# Shaping a minibinder against a bacterial histidine kinase

The target is a bacterial histidine kinase, or possibly a single domain of one. Its site consists mostly of strands and loops, with aromatic, charged and very small side chains close together.

Target sequence: MLNAAKLDAGRLELNPTSCSLVDLVAEICDRQREVSTHAEIRLNLPDGPVQVFCDSILIEQVVINLLSNAVKYSGDNPVVEVKIWTEGSRAFCSVRDWGIGIPADEMSKIFERFYRARTATGIAGTGIGLNFAQKIMHLHGGEIQVESYEAAGSLFTFDLPISNVDQAQQAA

Starting binder, a 64-residue design with three helices: QSKEAMLRLFEGDEEAVRRFLEVDRMRQETKRRNPGGRLTPKQMREFQKMFKSVFMDHIRKQEQ

Backbone model:
């Protein structure tokens, strides 16, 4: 059964563990560079580790979807910036592109399960939509947000809880 | 579109915000003049270049 079908039925269960968000995202960015040699992928990562409590398989699918969209919709000479930071007990990851952006009248639709006409068609790889990504972030107790302006690109940001094991060792 | 949202986007770089808002104003005026209120593909590419220039100049300042 596909994870999307389980998710729609309310039956998708997470298998979360403590994992390094920096390592996960950096590895996915390296793979994207190999596939999209024409793209400039910039990483803005914290110096130290960022341990998060997440289902790394599902979060990988979210990150791949965001990176694939960023490259696809960047036009000529794609530039994509991926940033990781922390605020309190939350870790954040953003994916920014300088492509075609999302018109204001389409912004409310991009996370709907039936929205595939403009952004999902022709995306290499998973076929996983932004609706799936949003639901995965909700299951993790986080959000996924977008800031976008037509012709000025898009910025997608998601957040995850920092792992209590690593946070307790660092903060105590 | 508020100045506050733009300052967050540009991490307090007021010159980048000013340039962004100028390009945004030009984009809105262009859309208003067009039948149907949308950019043509050529206009889209022109505005992408202008917005991208604002962002790339901002990023290069941060790397200095």

The structures here are computed, and every effect on binding comes from a calculated assessment of the interface rather than from an experiment. Each design is made from, and compared with, the baseline, the best design up to that point. Mutations are always in the binder, and the residues they contact belong to the target.

## Around target W98 and Y149

What happens with I59M, in helix 3, where isoleucine packs against target W98? Predicted affinity is about the same, and the baseline stays. Methionine keeps W98 and also reaches target R42, but the extra contact brings no apparent gain.

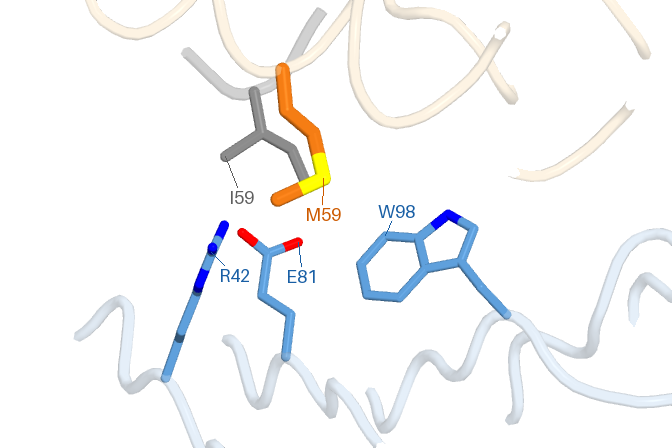
I59M near target R42, E81 and W98, with the old side chain gray, the new one orange and target residues blue. Here and below, any dashes link polar atoms that lie close in one sampled model; some don't hold up in repeat predictions, and the text doesn't count them.

How do L39K and K52V fare together? Loop residue L39 grazes target E150 and A151, while K52, in helix 3, hydrogen-bonds to the backbone of target N77 and lies against W98. The design is predicted to bind more weakly, with no reliable pose. Valine cannot supply that hydrogen bond, though either mutation could be responsible.

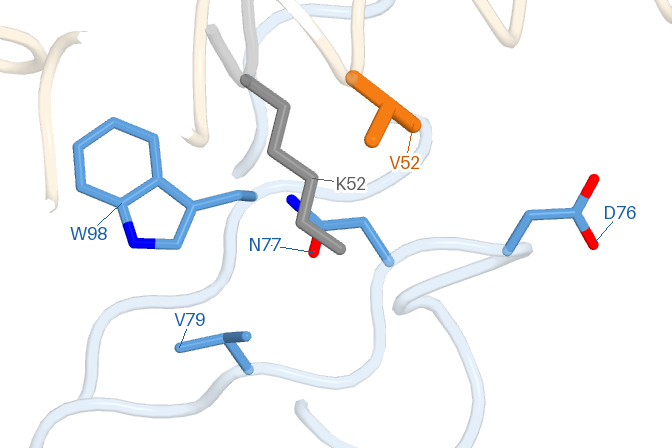
K52V with target D76, N77, V79 and W98.

What about L9M with K31R? L9, in helix 1, brushes target R96, Y149 and L155, and K31, in helix 2, forms a salt bridge with target E150. The predicted effect is negligible, so neither is kept. M9 packs against Y149 and R31 preserves the bridge, as might be expected of substitutions that conserve chemistry.

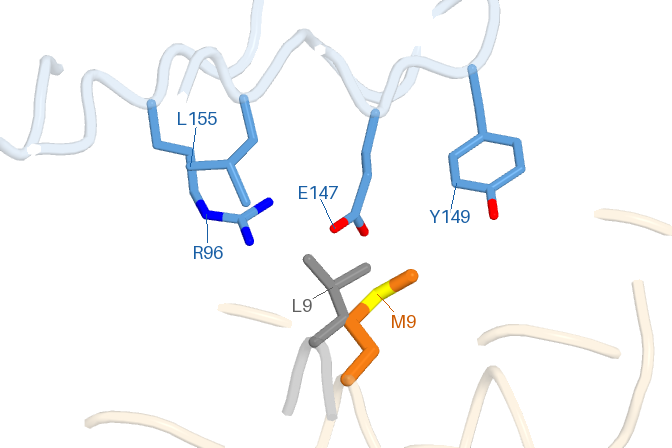
L9M with target R96, E147, Y149 and L155.

## The target's loop from Y149 to A152 and its neighbors

What follows from F20Y plus F51A? F20, in helix 2, rests on target Y149 and A152, and F51, in helix 3, covers A151 and A152. The calculation disfavors the pair and finds no dependable pose. Removing the F51 ring may leave a gap over the alanines, but the added hydroxyl at 20 could also matter.

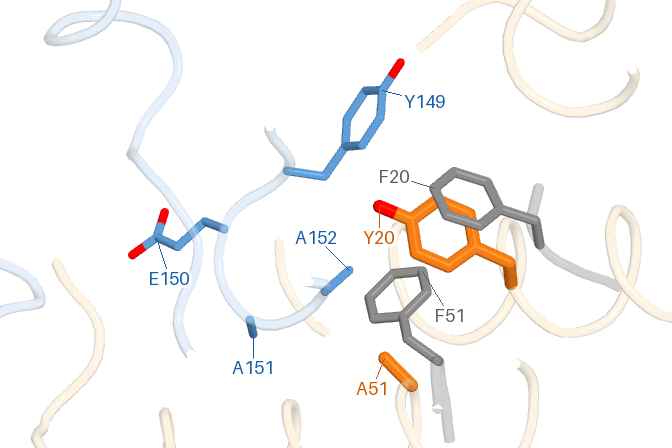
F20Y and F51A with target Y149, E150, A151 and A152.

And F20L alone, at that same contact with target Y149 and A152? Predicted affinity is lower, and the pose becomes uncertain. Leucine is still hydrophobic, which suggests that the size or flat face of phenylalanine matters here.

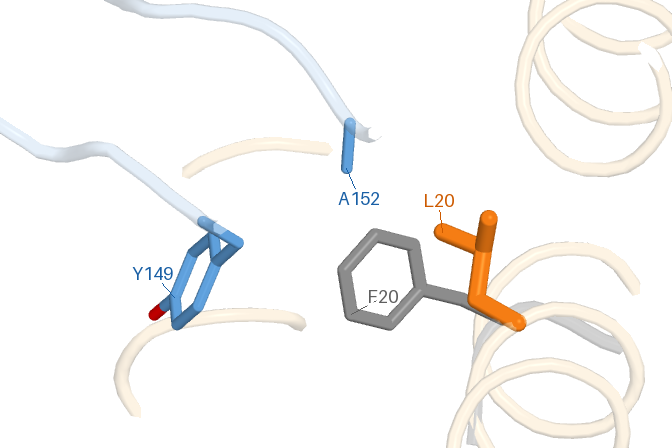
F20L, laid onto the earlier design's pose, with target Y149 and A152.

What do F47V and Q48L do in helix 3? F47 only skims target A151, whereas Q48 fits against G99, I100 and A151. The pair is predicted to diminish binding, and no clear pose emerges. Branched, nonpolar leucine may suit the exposed backbone near glycine poorly, although its effect cannot be separated from that of V47.

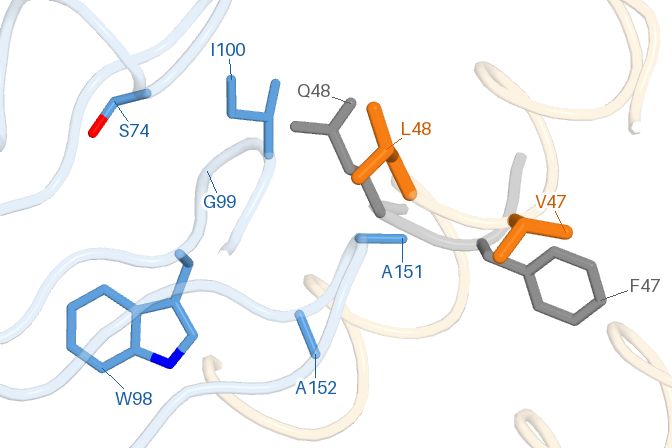
Q48L and F47V with target S74, W98, G99, I100, A151 and A152.

How does F47Y combine with K52D, altering the light touch on target A151 and the contacts with N77 and W98? The predicted effect is negative, without a trustworthy pose. Aspartate is short and cannot donate lysine's hydrogen bond, and its charge may also be unwelcome near target D76.

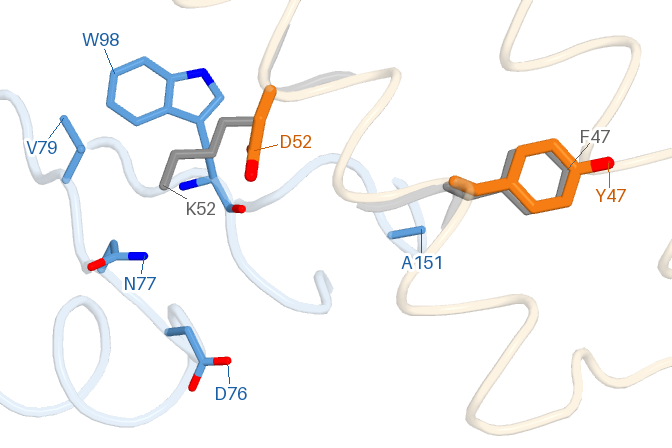
K52D and F47Y, laid onto the earlier design's pose, with target D76, N77, V79, W98 and A151.

What if those positions, facing target A151 and the N77 and W98 patch, take F47V and K52H? This design is predicted to bind more weakly, and its placement is unresolved. Histidine can donate a hydrogen bond but may lack the reach, and V47 may share the blame.

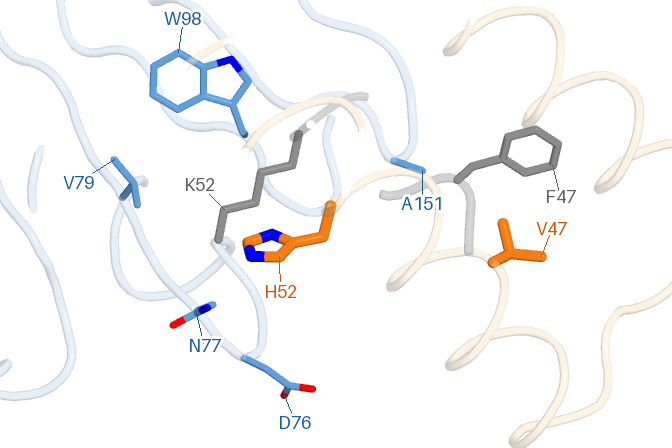
K52H and F47V with target D76, N77, V79, W98 and A151.

What does F47Y do by itself, at the edge of target A151? Predicted binding hardly changes, and the baseline stands. Tyrosine makes the same glancing contact. Its tolerance here points to K52D as the likely cause of the loss when the two are combined.

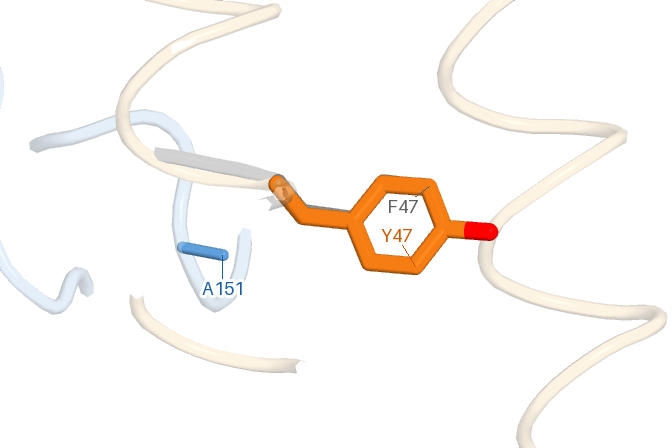
F47Y beside target A151.

## Helices 2 and 3 across target W98 and E150

What comes of F55R, replacing a helix 3 ring that packs against target W98? Predicted affinity stays level, and the mutation is not kept. R55 still lies on W98 and hydrogen-bonds to the backbones of W98 and A151. However, the binder shifts: Q1 and E11 find new neighbors, while R27, K31 and M44 lose target E150. The gains and losses may cancel.

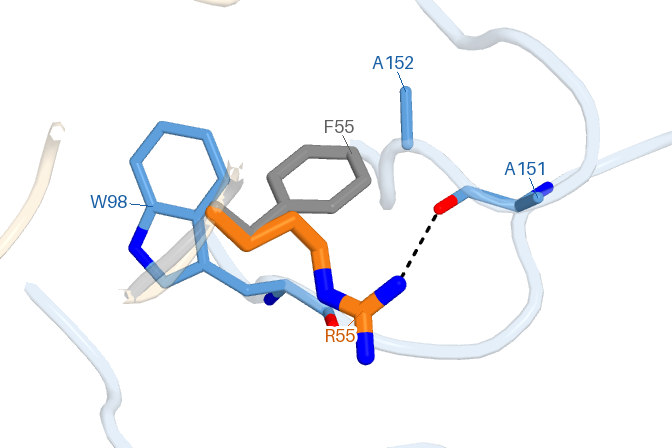
F55R, with the old binder laid onto the new pose, beside target W98, A151 and A152.

How about R27K with I59F? R27, in helix 2, hydrogen-bonds to the backbone of target E150, and I59 sits on W98. The pair is predicted to boost binding and becomes the baseline. Both contacts persist, while binder E63 loses its salt bridge to target R42. The contacts do not explain the gain or show which mutation supplies it.

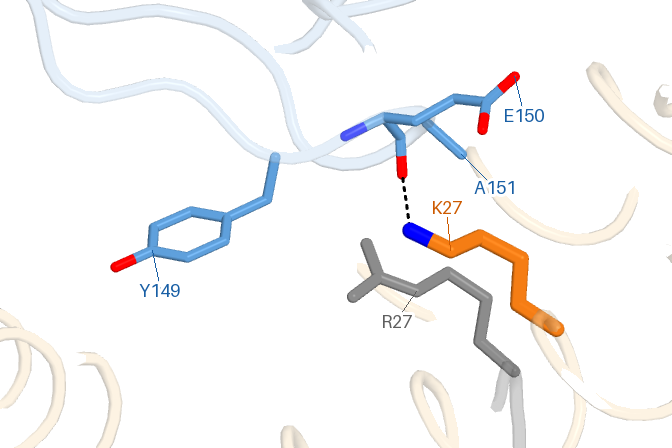
R27K with target Y149, E150 and A151.

What is the effect of R38L and F51L? Loop residue R38 has no stable partner in this baseline, and F51 covers target A151 and A152. Predicted affinity is far lower, with no credible pose. Both designs that remove the F51 ring suffer, suggesting that the small alanines need a broad cover, though neither changes F51 alone.

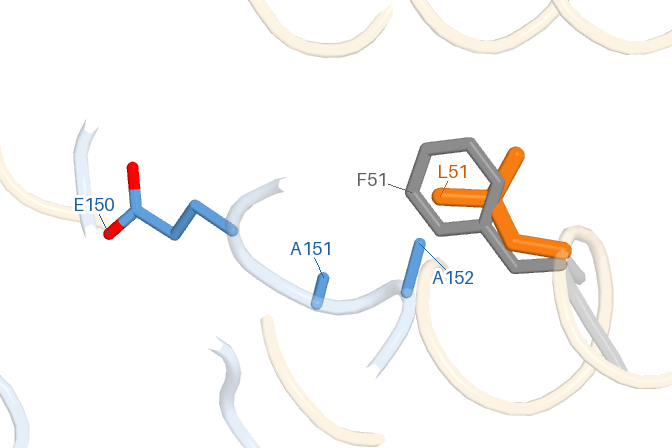
F51L with target E150, A151 and A152.

What about Q1E with K31V? Terminal Q1 just reaches target Y149, and K31 pairs with E150. The calculation disfavors this design. Neither new residue holds a lasting contact. The missing salt bridge is the likelier cause, since the design with arginine at 31 keeps both the bridge and its predicted affinity.

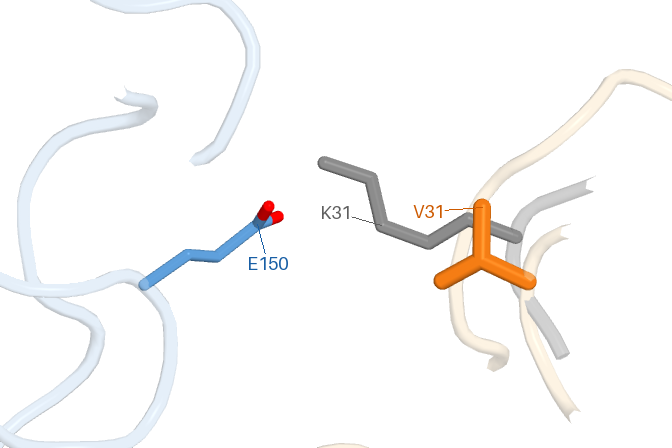
K31V beside target E150.

How do R45I and F55Y fare in helix 3, where R45 has no regular target partner and F55 lies on W98? Binding is predicted to weaken. Y55 still packs against W98 and I45 stays clear of the target, so the contacts leave this loss unexplained.

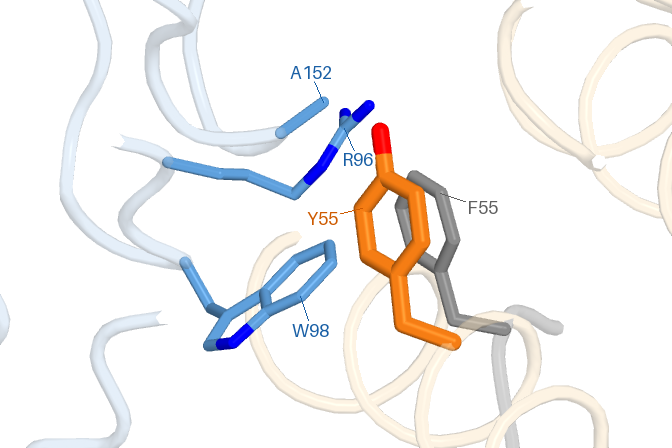
F55Y with target R96, W98 and A152.

## Helix 1 near target R96 and Y149

What happens when M6K accompanies F59I? M6, in helix 1, packs against target Y149, and F59 against W98. The design is predicted to bind more tightly and becomes the baseline. K6 and the restored I59 keep those partners, leaving the reason unclear. Only M6K and R27K now differ from the start, so the earlier improvement can be exceeded without a ring at 59.

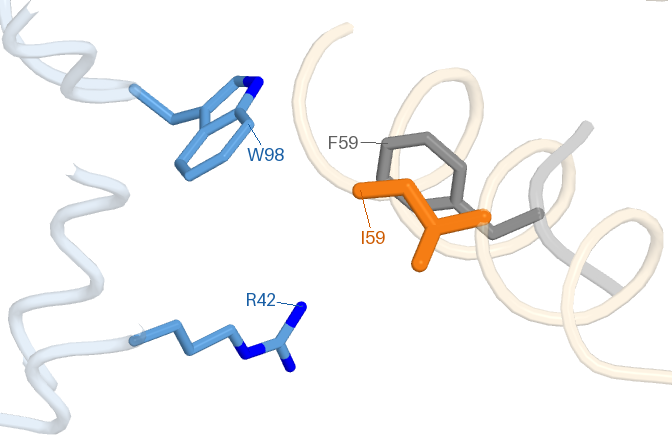
F59I with target R42 and W98.

And K6E with M44R? K6 lies along target Y149, while M44, in helix 3, nestles among I100, T119, E150 and A151. The predicted effect is strongly negative. E6 scarcely reaches Y149, binder Q1 loses it, and R44 retains only A151. Charge may be unwelcome at the partly hydrophobic patch facing 44, but the charge reversal at 6 could matter as much.

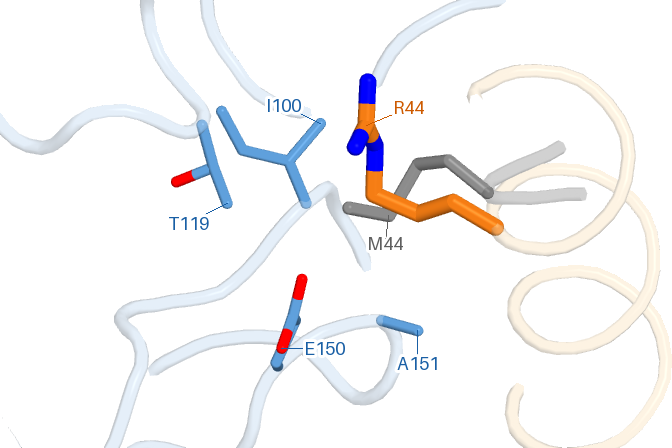
M44R with target I100, T119, E150 and A151.

What does L9E do, where leucine only brushes target R96 and Y149? It is predicted to bind much more tightly and becomes the baseline. E9 packs against R96 and forms a salt bridge with it, probably the main source of the gain. Nearby contacts rearrange: binder S2 and K3 take over Y149 from Q1 and K6, S2 hydrogen-bonds to the backbone of target S148, and F20 loses A152.

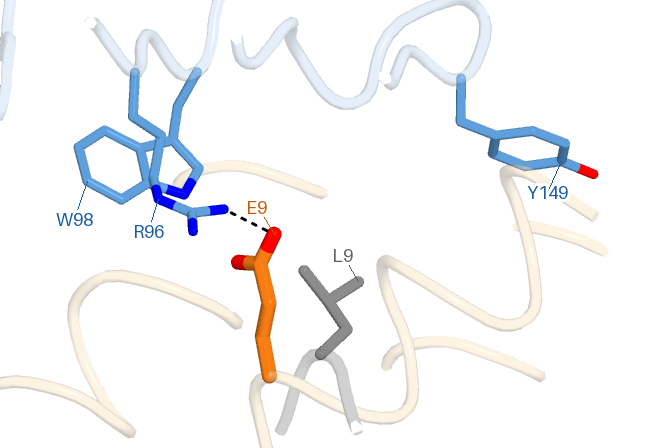
L9E with target R96, W98 and Y149.

What results from K6M plus M44A? K6 now hydrogen-bonds to the backbone of target A152 but sits near the like-charged R96, and M44 contacts I100, E150 and A151. Predicted affinity is essentially unchanged, so the baseline remains. M6 packs against R96, S148 and Y149, and A44 keeps only I100. Binder L39 reaches E150, while E9 loses its packing on R96. Relief of charge repulsion may offset the lost contacts.

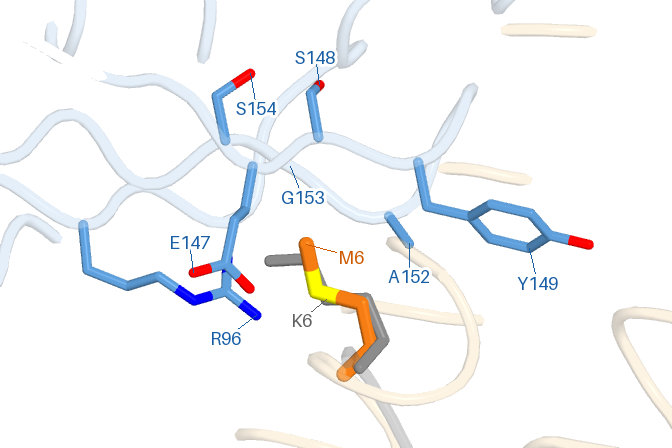
K6M with target R96, E147, S148, Y149, A152, G153 and S154.

## What the target wants from a binder

The best design carries M6K, L9E and R27K. It is predicted to bind far more tightly than the start, and its modelled interface is confident.

Final sequence: QSKEAKLREFEGDEEAVRRFLEVDRMKQETKRRNPGGRLTPKQMREFQKMFKSVFMDHIRKQEQ

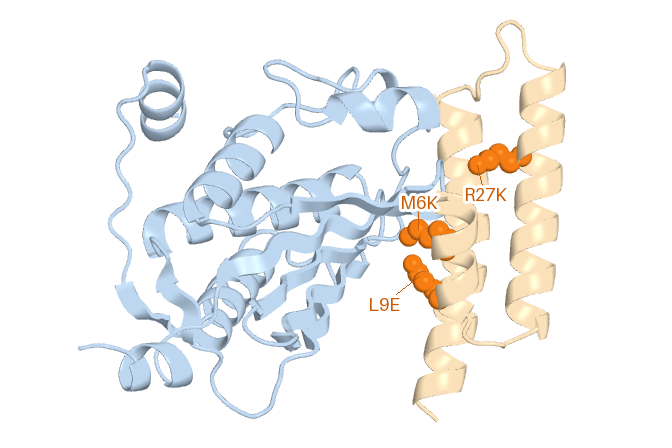
The final complex, with the target pale blue, the binder pale orange and side chains that differ from the start as orange spheres.

The predictions favor an acidic residue at binder position 9, facing target R96, and phenylalanine at 20 against target Y149. Both rest on single mutations. They also favor a long, positive side chain at 52, reaching past W98 to the N77 backbone.

Paired mutations give less certain support for phenylalanine at 51 over target A151 and A152, glutamine at 48 beside G99, and lysine or arginine at 31 opposite E150. Lysines at 6 and 27 are carried forward without individual proof of benefit. Binder F55, M56 and I59 complete the packing around target W98, with some latitude at 55 and 59.

The calculations argue against shrinking the rings at 20 and 51, shortening K52, or removing the charge at 31. They also disfavor arginine at 44 together with glutamate at 6, although alanine at 44 is tolerated alongside methionine at 6.